Engineer: The target is a phage protein from Bacillus subtilis: MKIIKELERGINRLKAKDPFDEAASNLIICIAAYCSEAKINLTTEDGKLNTDLLTRLIEDMPKVIHDLDDSSDAKQYFNHHFGQLALPLLESIKTMAMSVVRHFD

The starting antibody Fv, numbered sequentially along each chain, is: VH: QVQLVQSGGEVKKPGASVKVSCKASGYPIQYQPMSWVRQAPGQGLEWMGWIFAERRETKYAQKVQGRVSMTIDTHTSTANMELRSLRSDDTAVYYCAKANPGGSEGSPISSLSVWGQGTTVTVSS VL: DVVMTQSPLSLPVTLGQPASISCRSSQSLLDSDGNTYLSWFQQRPGQSPRRLIYKASNRASGVPDRFSGSGSGTDFTLKISRVEAEDVGVYYCMQSVQDPLTFGGGTKVEIK

Folding the sequences together gives this model.
């Protein structure tokens, strides 16, 4: 939960006021929800944010989400925010989310 | 369209080793646990262990602890299970099963959603 | 280890009639997260297992709605509302509240 709040604060500091930045934030929150659900640690041994893992998960998340059970909080969150989006728009959101993550390198 | 396709059946002698492979398609294999389950002829299902590549964790059933190794090759999306020092009571059909994460405090596995077709291993003198 | 006990061991059924399979665990399958970690699988003759139900009562994707799971704590039931010929096979419950994962002994469903 602390990592999710730090990511949200970082996104807010970088944020433009348009809905696209909010969509990128929602994708990162979805990834954090998945990692919490799967008990995957988002921090390195040094206690810092594992930006390599976040970048990989941003790329892979649609495939991971598709395979989850419908009861999964991460799947429900993803479908709520992105289930209606065209693929090119989703890819643009993934690119922005990766840019946000790299800010924390 | 998640699929798990396993290697072919094998006949082995007691004391030998067997490696069963399980090729995953349709999902990134490292982000969900993979479980191995076996079924002796005419009998029920017996859990052998799980591997969770992203967490770098494995757990083996006590009955096979010390004789089993489970690995994941993320480049080829392949899970491997090796069972050493084979005995006649290791004769079984061996299944890989894609687990669902988000389990209880006692296990990272909430369920087993997709199963491979099975690999028959026969151990006879 | 959590012991899973199924009954009956063999269940002869008439096509079109309901069937009910019981599974009992030696301890509660309810986790502190509020979920009950009980799954049901079907194994048709000569085939690998197929998941029917997860978390006690959720039907897996692609599973016909004639299958339903119910129960809580230590007592669970799989129901088939109208048995079809393709439902022949062995049914297993499994707990995943703690490692080692353990299965019931199976219930063989046959057409009489």
């Amino acid at each position: 939960m602390k990592i999710i709040k730090e990511l949200e604060r970082g996104i807010n500091r970088l944020k433009a006021k348009d809905p696209f930045d909010e969509a990128a934030s929602n994708l990162i929150i979805c990834i954090a929800a998945y990692c919490s659900e799967a008990k995957i640690n988002l921090t390195t041994e040094d206690g810092k944010l594992n930006t390599d893992l976040l970048t990989r998960l941003i790329e892979d998340m649609p495939k991971v989400i598709h395979d989850l059970d419908d009861s999964s909080d991460a799947k429900q969150y993803f479908n709520h925010h992105f289930g209606q989006l065209a693929l090119p728009l989703l890819e643009s959101i993934k690119t922005m989310a990766m840019s946000v993550v790299r800010h924390f390198d | 369209q998640v699929q798990l396709v396993q290697s072919g059946g094998e006949v082995k002698k007691p004391g030998a080793s067997v490696k069963v492979s399980c090729k995953a398609s349709g999902y990134p294999i490292q982000y969900q646990p993979m479980s191995w389950v076996r079924q002796a002829p005419g009998q029920g299902l017996e859990w052998m262990g799980w591997i969770f590549a992203e967490r770098r964790e494995t757990k083996y059933a006590q009955k096979v602890q010390g004789r089993v190794s489970m690995t994941i090759d993320t480049h080829t999306s392949t899970a491997n299970m090796e069972l050493r020092s084979l005995r006649s009571d290791d004769t079984a059909v061996y299944y890989c099963a894609k687990a669902n994460p988000g389990g209880s405090e006692g296990s990272p596995i909430s369920s087993l959603s997709v199963w491979g077709q099975g690999t028959t291993v026969t151990v006879s003198s | 280890d959590v012991v899973m006990t199924q009954s009956p061991l063999s269940l002869p059924v008439t096509l079109g009639q309901p069937a009910s399979i019981s599974c009992r665990s030696s301890q509660s399958l309810l986790d502190s997260d509020g979920n009950t970690y009980l799954s049901w699988f079907q194994q048709r003759p000569g085939q690998s297992p197929r998941r029917l139900i997860y978390k006690a009562s959720n039907r897996a994707s692609g599973v016909p709605d004639r299958f339903s799971g119910s129960g809580s704590g230590t007592d669970f039931t799989l129901k088939i509302s109208r048995v079809e010929a393709e439902d022949v096979g062995v049914y297993y419950c499994m707990q995943s509240v703690q490692d080692p994962l353990t299965f019931g002994g199976g219930t063989k469903v046959e057409i009489k």

Analyst: All structures and binding effects here are computed rather than measured, and may be mistaken.

Engineer: Is the VH F52W variant predicted to bind worse than the starting design?

Analyst: Yes, far worse. VH Phe52 in CDR-H2 rests against target Ile40, and with tryptophan no reliable complex emerges. The larger ring may not fit there.

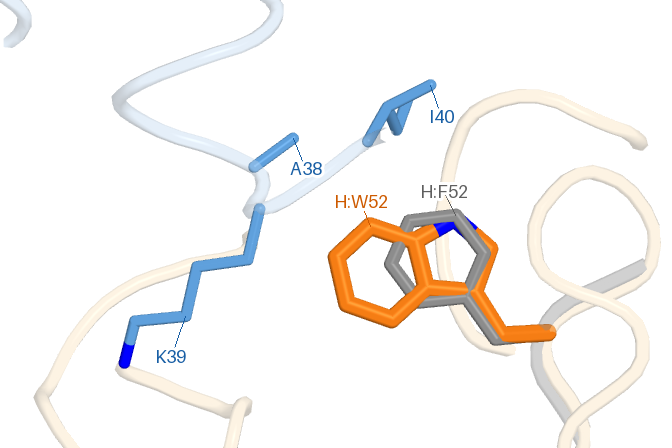
VH F52W overlaid on the earlier pose near target Ala38, Lys39 and Ile40, with the old side chain gray, the new orange and target residues blue. Only one of the repeated predictions is pictured each time, with dashes for its possible hydrogen bonds; only those that persist from model to model count as bonds in the text.

Engineer: Is VH S104G a stronger binder than the running best?

Analyst: Yes, it is predicted to be stronger, and becomes the running best. Either residue at this CDR-H3 position only grazes target Lys39, and VH Asn100 loses its hydrogen bond to target Asp69. The contacts don't explain the gain; glycine may let the loop bend more comfortably.

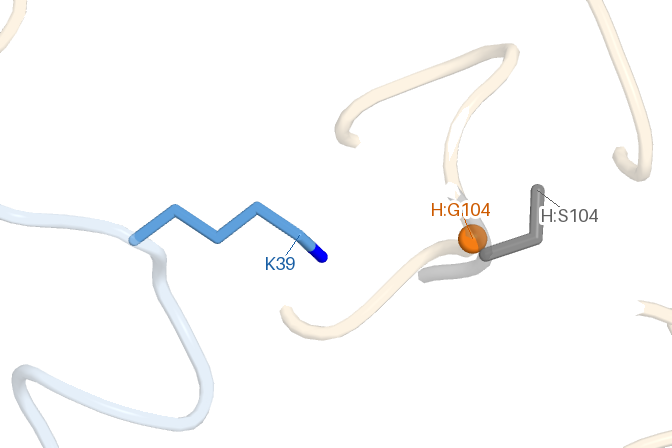
VH S104G beside target Lys39.

Engineer: Can VH P101A with G104Y be regarded as beneficial?

Analyst: No, the pair is predicted to be very detrimental. VH Pro101 lies against target Ala38 and Leu68, and the variant's placement is uncertain. Losing proline's rigidity or adding tyrosine's bulk could each disturb CDR-H3.

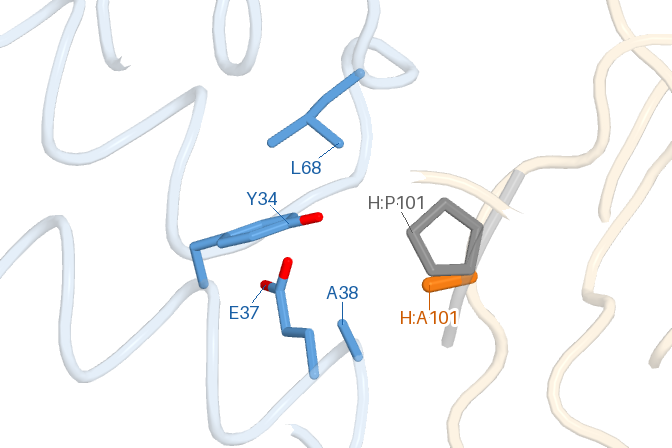
VH P101A with target Tyr34, Glu37, Ala38 and Leu68.

Engineer: Would VL K55A make the binder better?

Analyst: Probably not; it looks far worse in the prediction. VL Lys55 in CDR-L2 only brushes target Ser71, and alanine makes no lasting contact. So small a loss hardly explains the drop, though the positive charge may complement nearby target Asp69 and Asp70.

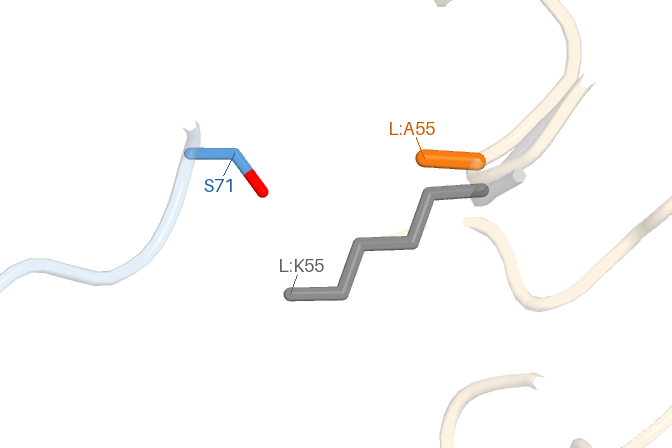
VL K55A beside target Ser71.

Engineer: Is VH R55I with G102H expected to bind worse?

Analyst: Yes, worse. Position 55 in CDR-H2 trades packing on target Lys39 for Ile40. VH Gly102 has a backbone-to-backbone hydrogen bond with target Glu37, which histidine merely skims. Losing that bond is a plausible cost, but either substitution could be responsible.

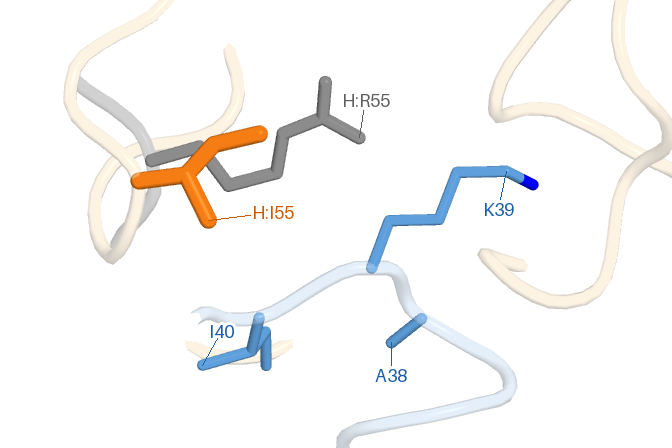
VH R55I with target Ala38, Lys39 and Ile40.

Engineer: Does VH V114N bind more strongly than the running best?

Analyst: No, it is predicted to be much weaker, with no dependable pose. VH Val114 has no persistent target contact, so the cause may be indirect: a polar replacement could unsettle the base of CDR-H3.

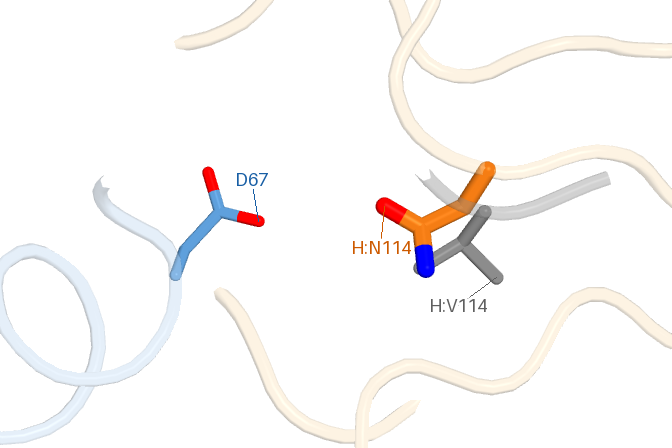
VH V114N near target Asp67.

Engineer: Can VH G26L with Y31Q be considered helpful?

Analyst: No, the modelled effect is severely harmful, leaving the binding mode unresolved. In CDR-H1, Gly26 just reaches target Lys63, while Tyr31 packs against target Tyr34, Leu57, Asp60 and Val64 and hydrogen-bonds to Tyr34, Arg56 and Asp60. Removing that ring is the likelier cause, though the pairing prevents certainty.

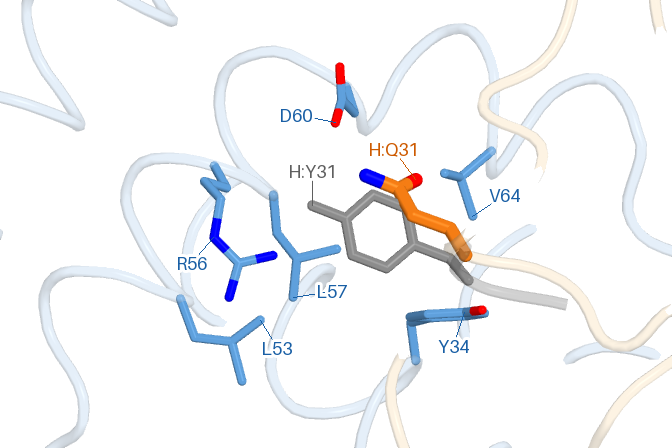
VH Y31Q overlaid on the earlier pose, with target Tyr34, Arg56, Leu57, Asp60 and Val64.

Engineer: Would VH E54N improve the binder?

Analyst: Probably not; predicted binding is worse. VH Glu54 in CDR-H2 forms a salt bridge with target Arg56 and leans on Ile40. Neutral, shorter asparagine loses the bridge and only brushes target Ile40 and Leu53. Some packing by VH Val2, Pro28 and Tyr31 also disappears, suggesting that the charge pair steadies the wider interface.

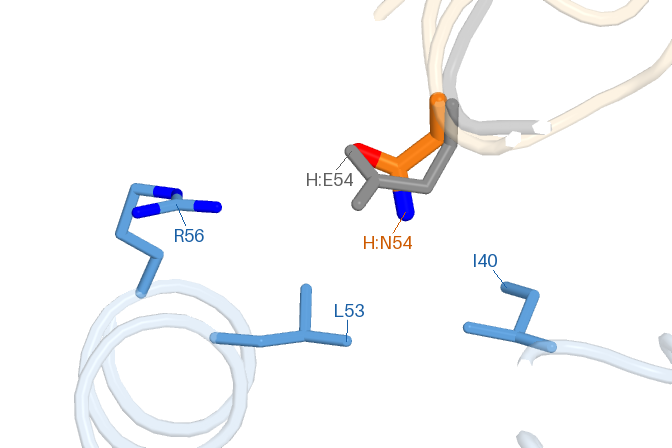
VH E54N with target Ile40, Leu53 and Arg56.

Engineer: Is VL Y54I going to bind worse?

Analyst: Yes, it is computed to be worse. This framework tyrosine packs against target Asp69 and Ser71 and hydrogen-bonds to the backbone of Asp70 and Ser71. Isoleucine, lacking the hydroxyl, keeps only the Asp69 packing. A new backbone hydrogen bond from VH Ser107 to target Lys39 apparently cannot compensate.

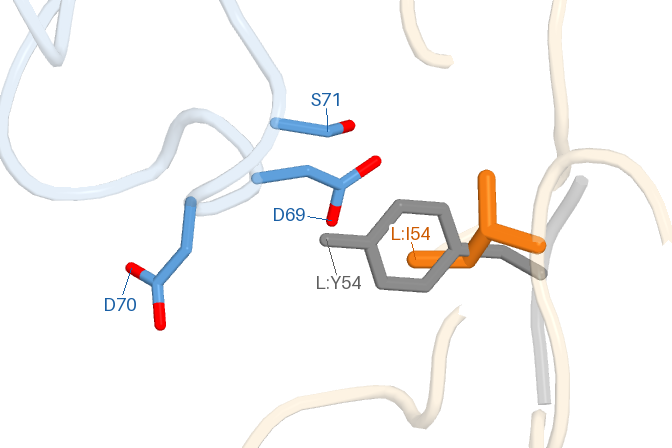
VL Y54I with target Asp69, Asp70 and Ser71.

Engineer: Is VH P28W a stronger binder than the running best?

Analyst: No, far weaker in the prediction. VH Pro28 in CDR-H1 sits against target Asp60, Lys63 and Val64. With tryptophan the antibody docks differently, the ring meeting target Pro62, Phe78, Leu85, Leu87 and Leu90. It may be too bulky for the original site.

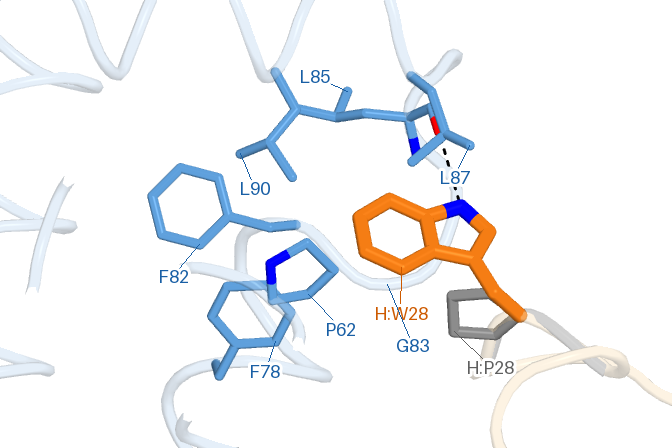
VH P28W with the old binder overlaid on the new pose, showing target Pro62, Phe78, Leu85, Leu87 and Leu90.

Engineer: Can VH Q32R with E105R be regarded as beneficial?

Analyst: Yes, the pair is predicted to help, and becomes the running best. Gln32 in CDR-H1 touches the target only lightly. Arg32 forms a salt bridge with target Asp67, hydrogen-bonds to the Val64 backbone and packs against Leu68. VH Asn100 regains its bond to target Asp69, while VH Val2 and Pro28 lose some packing. Position 105 in CDR-H3 has no stable contact either way. Arg32 looks like the contributor, but the charge reversal at 105 could also suit this acidic surface.

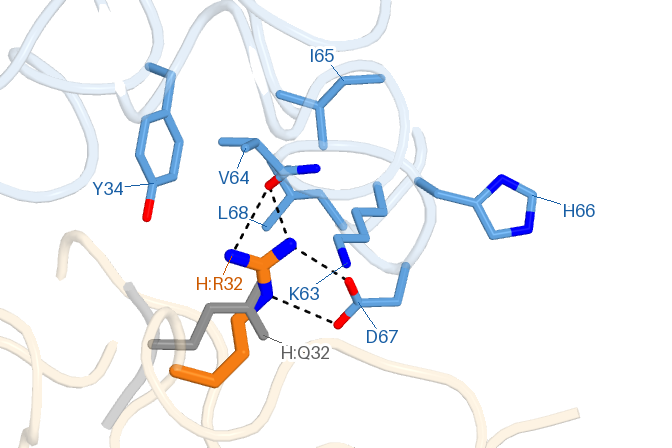
VH Q32R with target Val64, Asp67 and Leu68.

Engineer: Would VH Y31K make the binder better?

Analyst: Probably not; it is modelled as far worse, without a convincing pose. VH Tyr31 covers target Leu57 and Val64 and hydrogen-bonds to Asp60. Lysine could in principle pair with that aspartate but, like glutamine earlier, lacks the broad ring this patch seems to need.

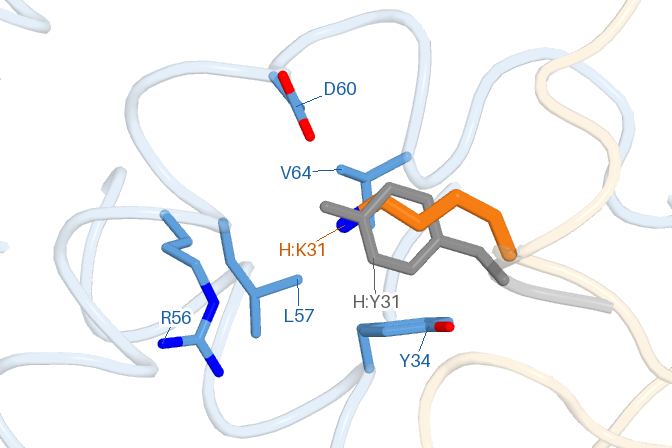
VH Y31K overlaid on the earlier pose, with target Tyr34, Leu57, Asp60 and Val64.

Engineer: Is VH Y27K with R55D predicted to bind worse?

Analyst: Yes, much worse, and no trustworthy arrangement appears. VH Tyr27 packs against target Asp67, and VH Arg55 hydrogen-bonds to the target's Ala38 backbone. The variant removes both the ring and the hydrogen-bond donor, so their effects can't be separated.

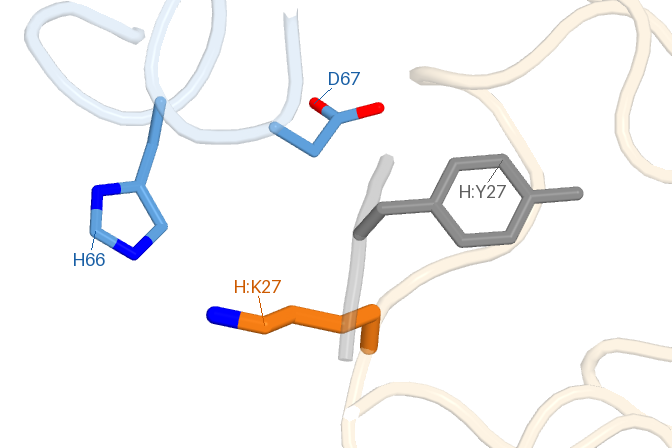
VH Y27K overlaid on the earlier pose, with target His66 and Asp67.

Engineer: Does VH S107W bind more strongly than the running best?

Analyst: No, predicted binding is far weaker and the pose unreliable. VH Ser107 holds no regular target contact, so contacts offer no explanation. Tryptophan might distort CDR-H3.

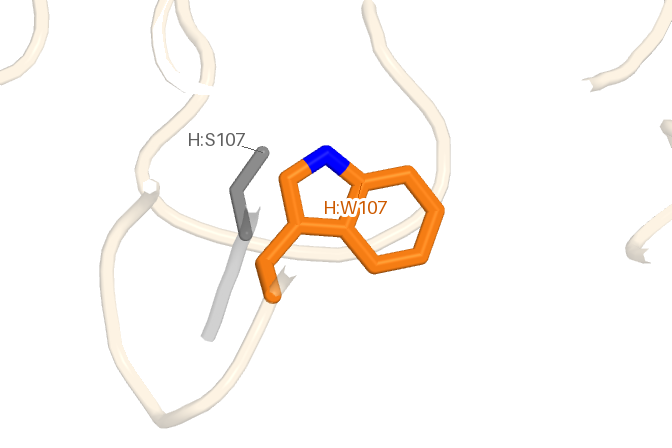
VH S107W, with no target residue close enough to draw.

Engineer: Can VH P28L be considered helpful?

Analyst: Yes, it is computed to be beneficial, and is carried forward. Proline now packs only against target Lys63, whereas leucine also reaches Asp60, perhaps filling space without tryptophan's bulk. In CDR-H2, Phe52 gains packing on target Ala38, and Glu54 and Arg55 on Ile40, although Arg55 loses its hydrogen bond to Ala38.

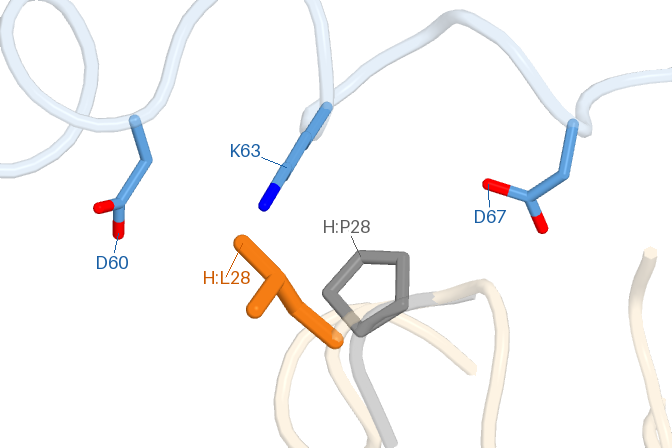
VH P28L with target Asp60, Lys63 and Asp67.

Engineer: Which design is best overall?

Analyst: The one carrying VH P28L, Q32R, S104G and E105R, predicted to bind far better than the start, with a confidently modelled interface: VH: QVQLVQSGGEVKKPGASVKVSCKASGYLIQYRPMSWVRQAPGQGLEWMGWIFAERRETKYAQKVQGRVSMTIDTHTSTANMELRSLRSDDTAVYYCAKANPGGGRGSPISSLSVWGQGTTVTVSS VL: DVVMTQSPLSLPVTLGQPASISCRSSQSLLDSDGNTYLSWFQQRPGQSPRRLIYKASNRASGVPDRFSGSGSGTDFTLKISRVEAEDVGVYYCMQSVQDPLTFGGGTKVEIK

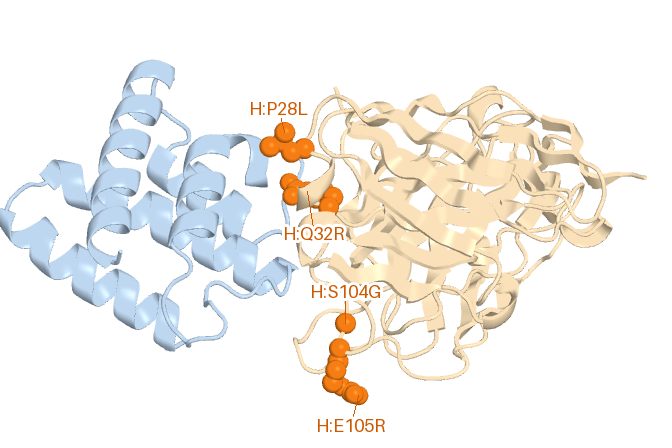
The final complex, target pale blue and binder pale orange, with side chains differing from the start as orange spheres.

Engineer: What does this target want from a binder?

Analyst: The predictions favor tyrosine at VH 31 against target Tyr34, Leu57, Asp60 and Val64, with a medium-sized hydrophobic residue at VH 28. They favor complementary charges: VH Glu54 for target Arg56, VH Arg32 and Lys98 for target Asp67, and VL Arg51 for target Asp69, with VL Tyr54 and Lys55 retained alongside. Around target Glu37 to Ile40, they favor VH Phe52 and a glycine-rich CDR-H3 making backbone hydrogen bonds. They disfavor tryptophan at VH 28, 52 or 107, removing the Tyr31 ring or Glu54 charge, and replacing VH Val114 with asparagine, even though it makes no steady contact.